Scientist: The target is a PA2169 family four-helix-bundle protein from a Bacteroidota bacterium, and its site mixes tryptophans, methionine and leucine with charged and polar side chains. How does a 67-residue minibinder cover the greasy parts while satisfying their polar neighbours?

The target sequence is: MKNKEVISDVNHLLEVCNERIKGYQNAAKNVKDVELKSVFEKYAQQTKKFEEELLPFSDYSSAEEAGTRVIGDTWRVWMDMKAALTDGSRDSMVNACISGEKNAISNYEDTLEDDLPSDLRSILERQLSEIKSAYNHIKTFES

The starting binder is: SKARIRFEIEIARDLLDLVRKVDERTGDRLREIYDEIERKAAEGADEEVEELLREFFQVAKEFSPSQ

Colleague: It uses its first and third helices. The structures and binding changes we discuss all come from computation, not measurement. Each mutant is compared with the reference, the best design so far.

Scientist: In binder helix 3, A60 grazes target M81, while K61 forms a salt bridge with target D73 near the like-charged R76. Does A60E/K61L sacrifice binding strength?

Colleague: Yes, predicted strength falls, and no reliable bound arrangement emerges. Losing the salt bridge or putting a carboxylate beside methionine could each be responsible. The starting design remains the reference.

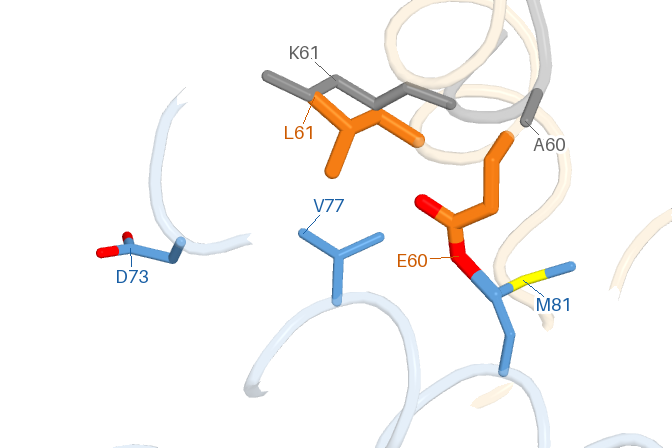
A60E/K61L near target D73, V77 and M81, with old side chains gray, new ones orange and target residues blue. Dashes in these pictures mark polar contacts in a single prediction; the description keeps to bonds found in a majority of the models.

Scientist: V19, in binder helix 1, only brushes target M81. Would V19L make binding worse or better?

Colleague: Neither, as predicted. Leucine rests against target M81 and L85, but binder E8 loses its contact with target T74. The changes may offset each other, and V19 stays.

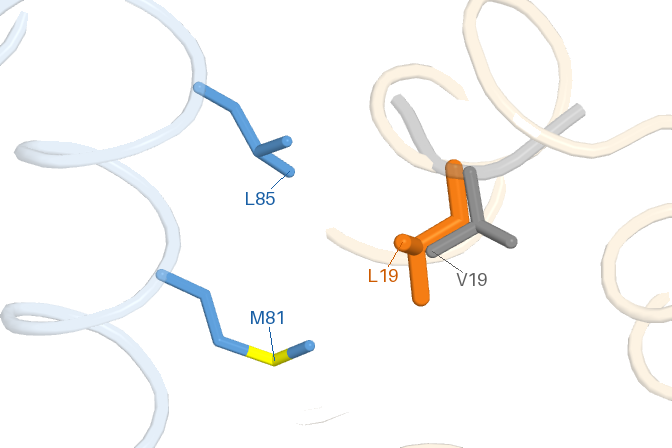
V19L beside target M81 and L85.

Scientist: Binder L15, in helix 1, lies against target W78 and M81, and binder A60 just reaches that methionine. Would L15F/A60H be a gain or a loss?

Colleague: A predicted loss, with no dependable placement on the target, so both are dropped. Two larger rings may crowd the surface around target M81, though their effects can't be separated.

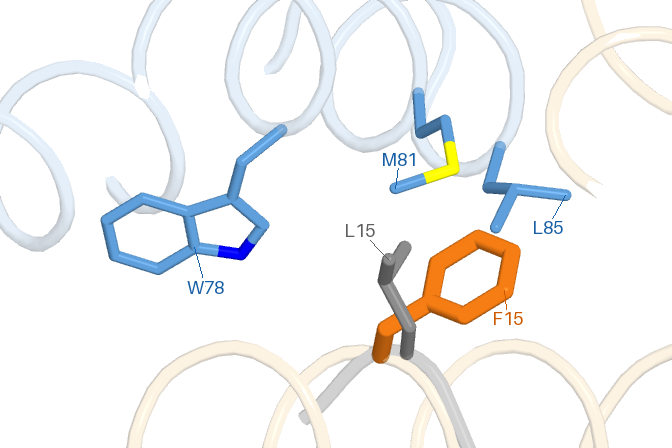
L15F among target W78, M81 and L85.

Scientist: In helix 1, binder R4 forms salt bridges with target E15 and E19, and binder F7 contacts target W75, W78, S99, G100 and N103. Is R4Y/F7W tolerated without loss of affinity?

Colleague: Yes, and predicted affinity even improves, making this the reference. Y4 lies against target H12, V16, E19 and R69, and hydrogen-bonds to E19. W7 touches target W75, G100 and N103 and adds hydrogen bonding to S99, including its backbone. Binder E8 trades target T74 for I71, and binder E8 and E50 both pair with target R69. Each new ring combines a broad face with a hydrogen-bond donor, which plausibly suits this partly polar surface, but neither earns the credit alone.

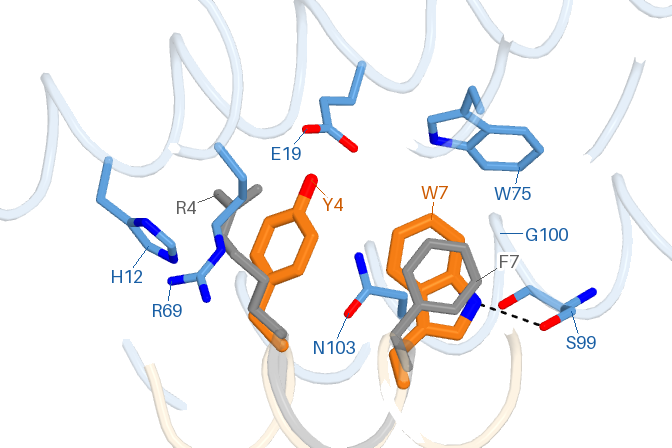
R4Y/F7W with target H12, E19, R69, W75, S99, G100 and N103.

Scientist: Binder A3, early in helix 1, skims target N103, S106 and D110. Does the A3T mutant bind less or more avidly than the reference?

Colleague: About equally, by prediction. Threonine hydrogen-bonds to target D110, while binder R54 loses contact with target V70. The new bond may only repay the cost of displacing water. A3 stays.

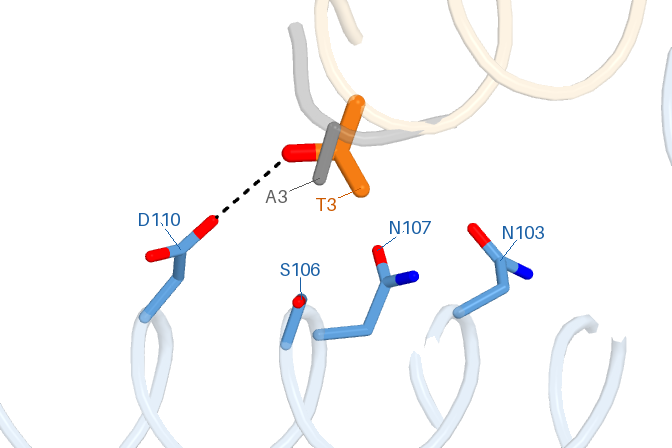
A3T near target N103, S106, N107 and D110.

Scientist: Binder W7 bonds to target S99 and touches W75, G100 and N103, while binder S66, in a loop, has no lasting partner. If we make W7H/S66Y, do we lose affinity?

Colleague: Yes, computed affinity falls, and the complex is poorly defined. Histidine can donate a hydrogen bond but probably covers too little surface, although S66Y may contribute. Neither is kept.

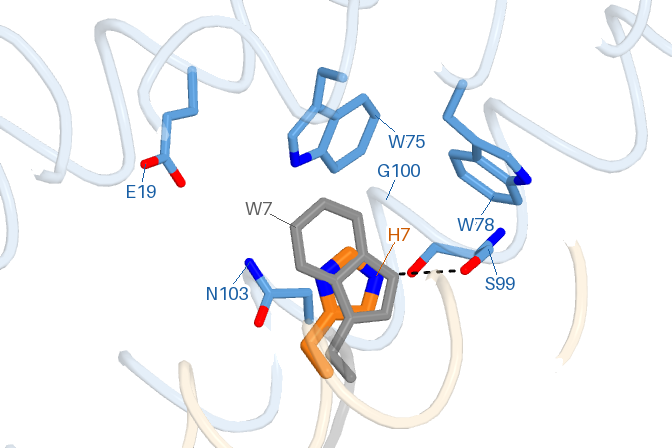
W7H with target E19, W75, W78, S99, G100 and N103.

Scientist: Along helix 1, binder D14 hydrogen-bonds to target W78 and pairs with K82, and binder L18 leans on target K82 and L85. Does D14E/L18K sacrifice binding strength?

Colleague: Yes, modelled strength drops, with no trustworthy binding geometry, so the reference stands. The longer acid may misalign its bonds, and the new lysine would put positive charge beside target K82.

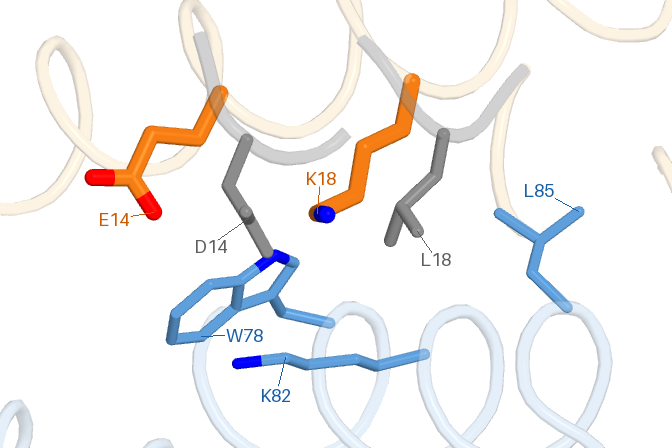
D14E/L18K beside target W78, K82 and L85.

Scientist: In helix 3, binder E50 forms a salt bridge with target R69, and binder A60 now grazes target V77. Hypothetically, would E50Y/A60W make binding worse or better?

Colleague: Worse, in the prediction, so neither carries forward. Y50 meets target V70, and W60 covers target V77 and M81. The added packing may not repay the lost salt bridge, or tryptophan may be too bulky here.

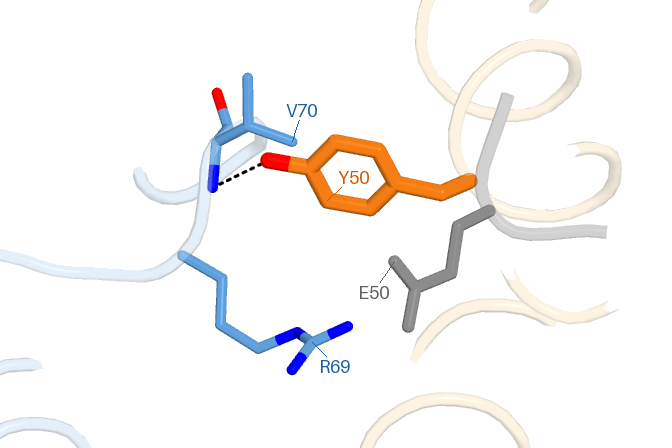
E50Y near target R69 and V70.

Scientist: Binder E8, in helix 1, also pairs with target R69, and touches I71. Would E8R be a gain or a loss?

Colleague: A predicted gain, and it becomes the reference. R8 lies against target T74 and hydrogen-bonds to it. Binder Y4 leaves target V16 and R69 for packing and a hydrogen bond with E15, and binder W7 reaches target E19, though binder L18 loses target K82. Arginine may help by letting both rings settle against the target's acidic patch.

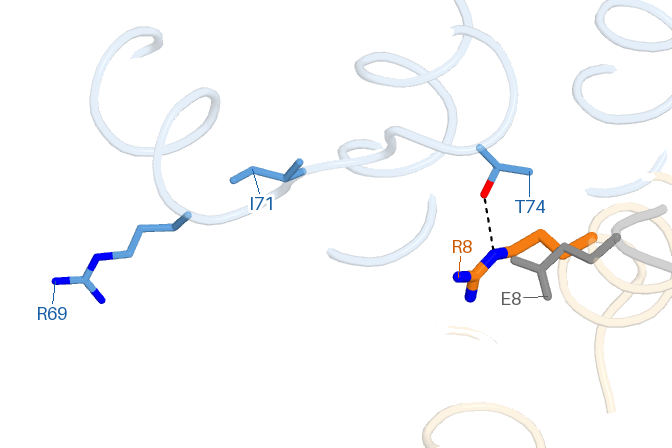
E8R with target R69, I71 and T74.

Scientist: Binder Y4 now touches target H12, E15 and E19, hydrogen-bonding to both acids. Binder loop residue S64 brushes target D80 and M81. Does Y4F/S64R bind less or more avidly?

Colleague: Far less avidly, by prediction, and it is set aside. F4 retains target H12 and E19 but makes neither hydrogen bond, and R64 finds no stable partner. Binder W7 also loses target E19 and T74. The missing hydroxyl is the likely cause, though it isn't isolated here.

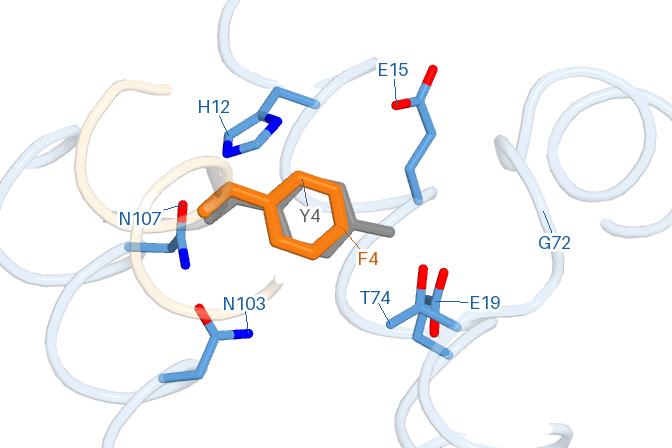
Y4F amid target residues including H12, E15 and E19.

Scientist: Take that same tyrosine together with binder F57, which rests on target T74 and V77 from helix 3. Is Y4L/F57L tolerated without loss of affinity?

Colleague: No, predicted affinity drops sharply, and the reference holds. L4 touches target H12 and E15 without hydrogen bonds, while L57 keeps both partners. Binder R8 gains salt bridges to target E15 and E19, yet these don't rescue it. That again suggests tyrosine's bonds matter, although shrinking F57 may also cost something.

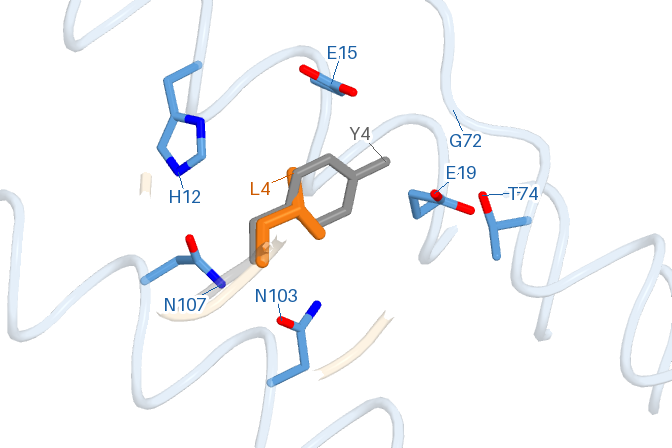
Y4L amid target residues including H12, E15 and E19.

Scientist: Binder W7 contacts target E19, T74, W75, G100 and N103, and bonds to S99. If we make W7I alone, do we lose affinity?

Colleague: Yes, computed affinity falls steeply, and no convincing complex forms. This single mutation shows how much the prediction depends on W7, which stays. Isoleucine presumably fails because it has neither the flat ring nor the NH donor.

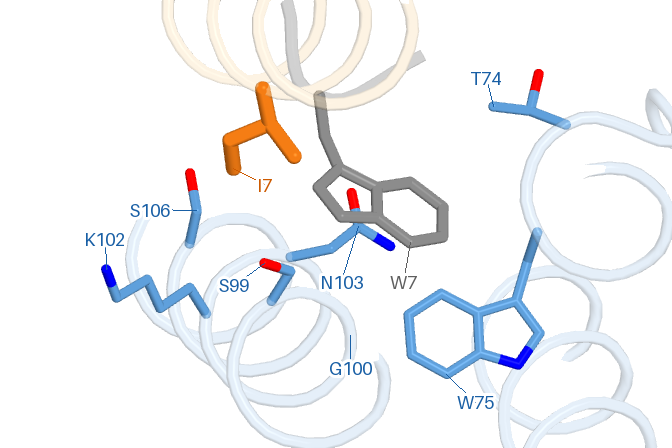
W7I amid target residues including T74, W75, S99, G100 and N103.

Scientist: Binder A3 lightly meets target N103, S106, N107 and D110, and binder S66 remains unengaged. Does A3N/S66M sacrifice binding strength?

Colleague: Yes, a great deal of predicted strength, so both are discarded. N3 hydrogen-bonds to target S106 and D110, and M66 reaches target A84. However, binder Y4 loses target E15, and binder W7 loses target E19. The new peripheral contacts may pull these rings out of position.

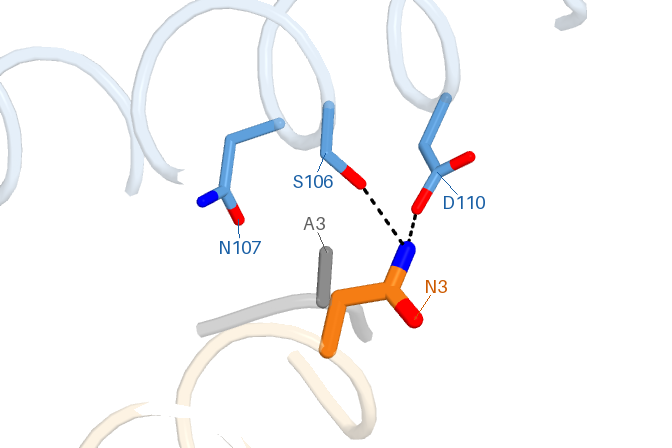
A3N beside target S106, N107 and D110.

Scientist: Binder K2, in helix 1, has no persistent target contact, and binder A60 skims target V77 and M81. Would K2Y/A60V make binding worse or better?

Colleague: Far better, as modelled, and this becomes the reference. Yet Y2 finds no regular partner, and V60 still only skims the same two residues. The contacts don't explain the gain, and neither mutation can be credited separately.

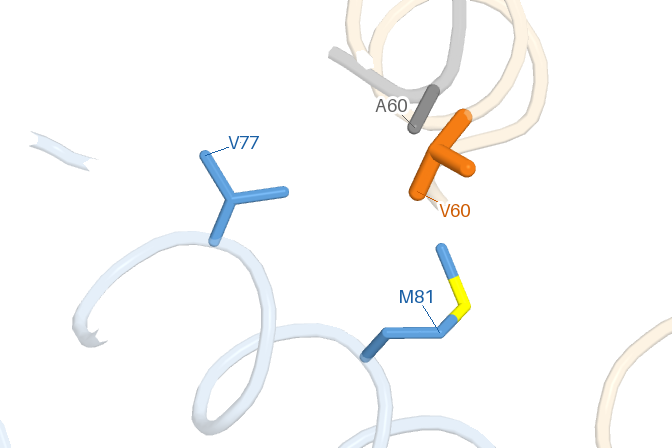
A60V near target V77 and M81.

Scientist: Binder R8 and F57 both lie against target T74. Would R8M/F57H be a gain or a loss?

Colleague: A large predicted loss, so the reference is unchanged. M8 contacts target T74 and W78, while H57 touches target T74, V77 and W78 and hydrogen-bonds to that tryptophan. Meanwhile, binder S1 loses the hydrogen bonds it makes to target H12 and N107 in the reference. The binder may shift at the expense of its N-terminus, or burying a polar histidine may be costly.

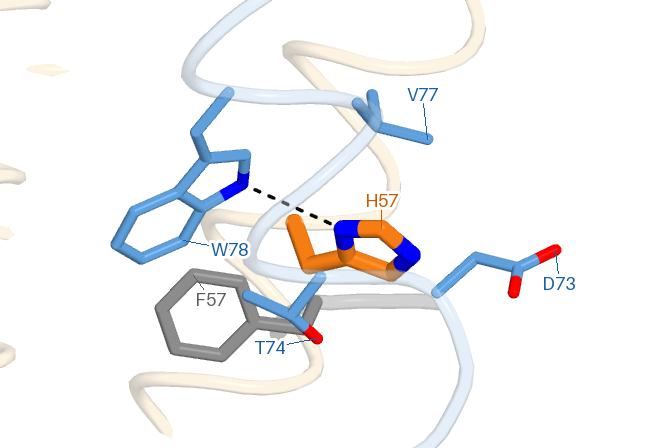
F57H with target D73, T74, V77 and W78.

Scientist: Binder I11, in helix 1, sits against target T74 and W78, while binder S64 now has no consistent contact. Does I11V/S64R bind less or more avidly?

Colleague: About equally, by prediction, so it isn't adopted. V11 keeps both partners, suggesting that one methyl group is dispensable, and R64 stays unengaged. Arginine's apparent harmlessness here also points to Y4F as the cause of the earlier Y4F/S64R loss.

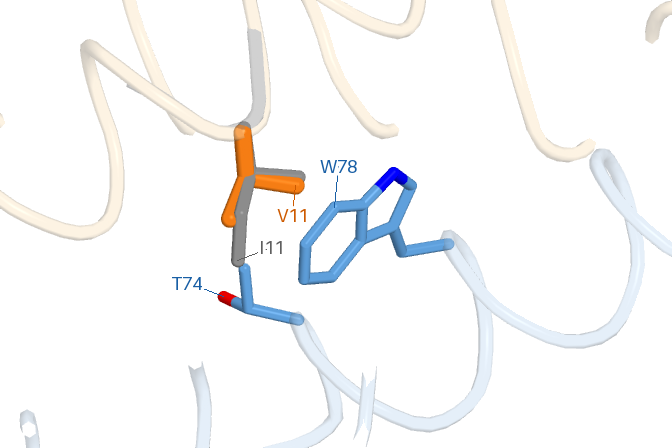
I11V beside target T74 and W78.

Scientist: Which design comes out best overall?

Colleague: The one carrying K2Y/R4Y/F7W/E8R/A60V, predicted to bind far better than the start, with a well-defined interface.

Its sequence is: SYAYIRWRIEIARDLLDLVRKVDERTGDRLREIYDEIERKAAEGADEEVEELLREFFQVVKEFSPSQ

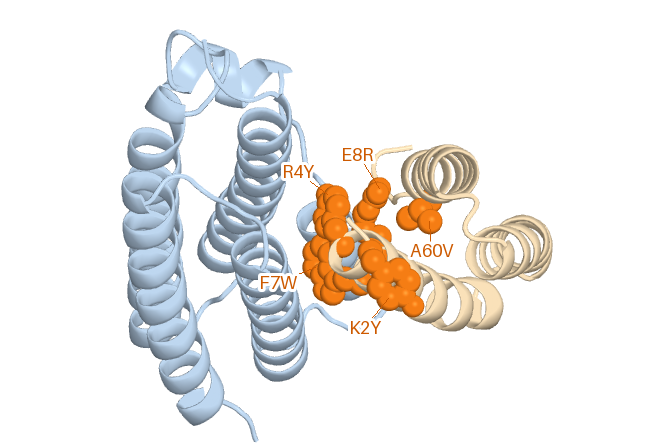
The final complex, with the target pale blue, the binder pale orange and side chains that differ from the start as orange spheres.

Scientist: So what does this target want from a binder?

Colleague: The predictions favor two hydrogen-bonding aromatics on helix 1: tyrosine at 4 for target E15 and E19, and tryptophan at 7 for the surface around target W75 and S99. Arginine is preferred to glutamate at 8, beside target T74. Further along, the best design keeps aliphatic side chains at 11, 15, 18 and 22 over the target's stretch from T74 to L85, with aspartate at 14 bonding to target W78 and K82. Helix 3 supplies phenylalanines at 57 and 63, and lysine at 61 for target D73. Tyrosine at 2 and valine at 60 are favored as a pair, for unclear reasons.

The predictions argue most directly against giving up binder W7. Paired mutations also caution against removing the hydroxyl at 4, putting large or charged residues at 60, and placing lysine at 18. Extra contacts elsewhere seem a poor trade when they loosen the hold of binder Y4 and W7.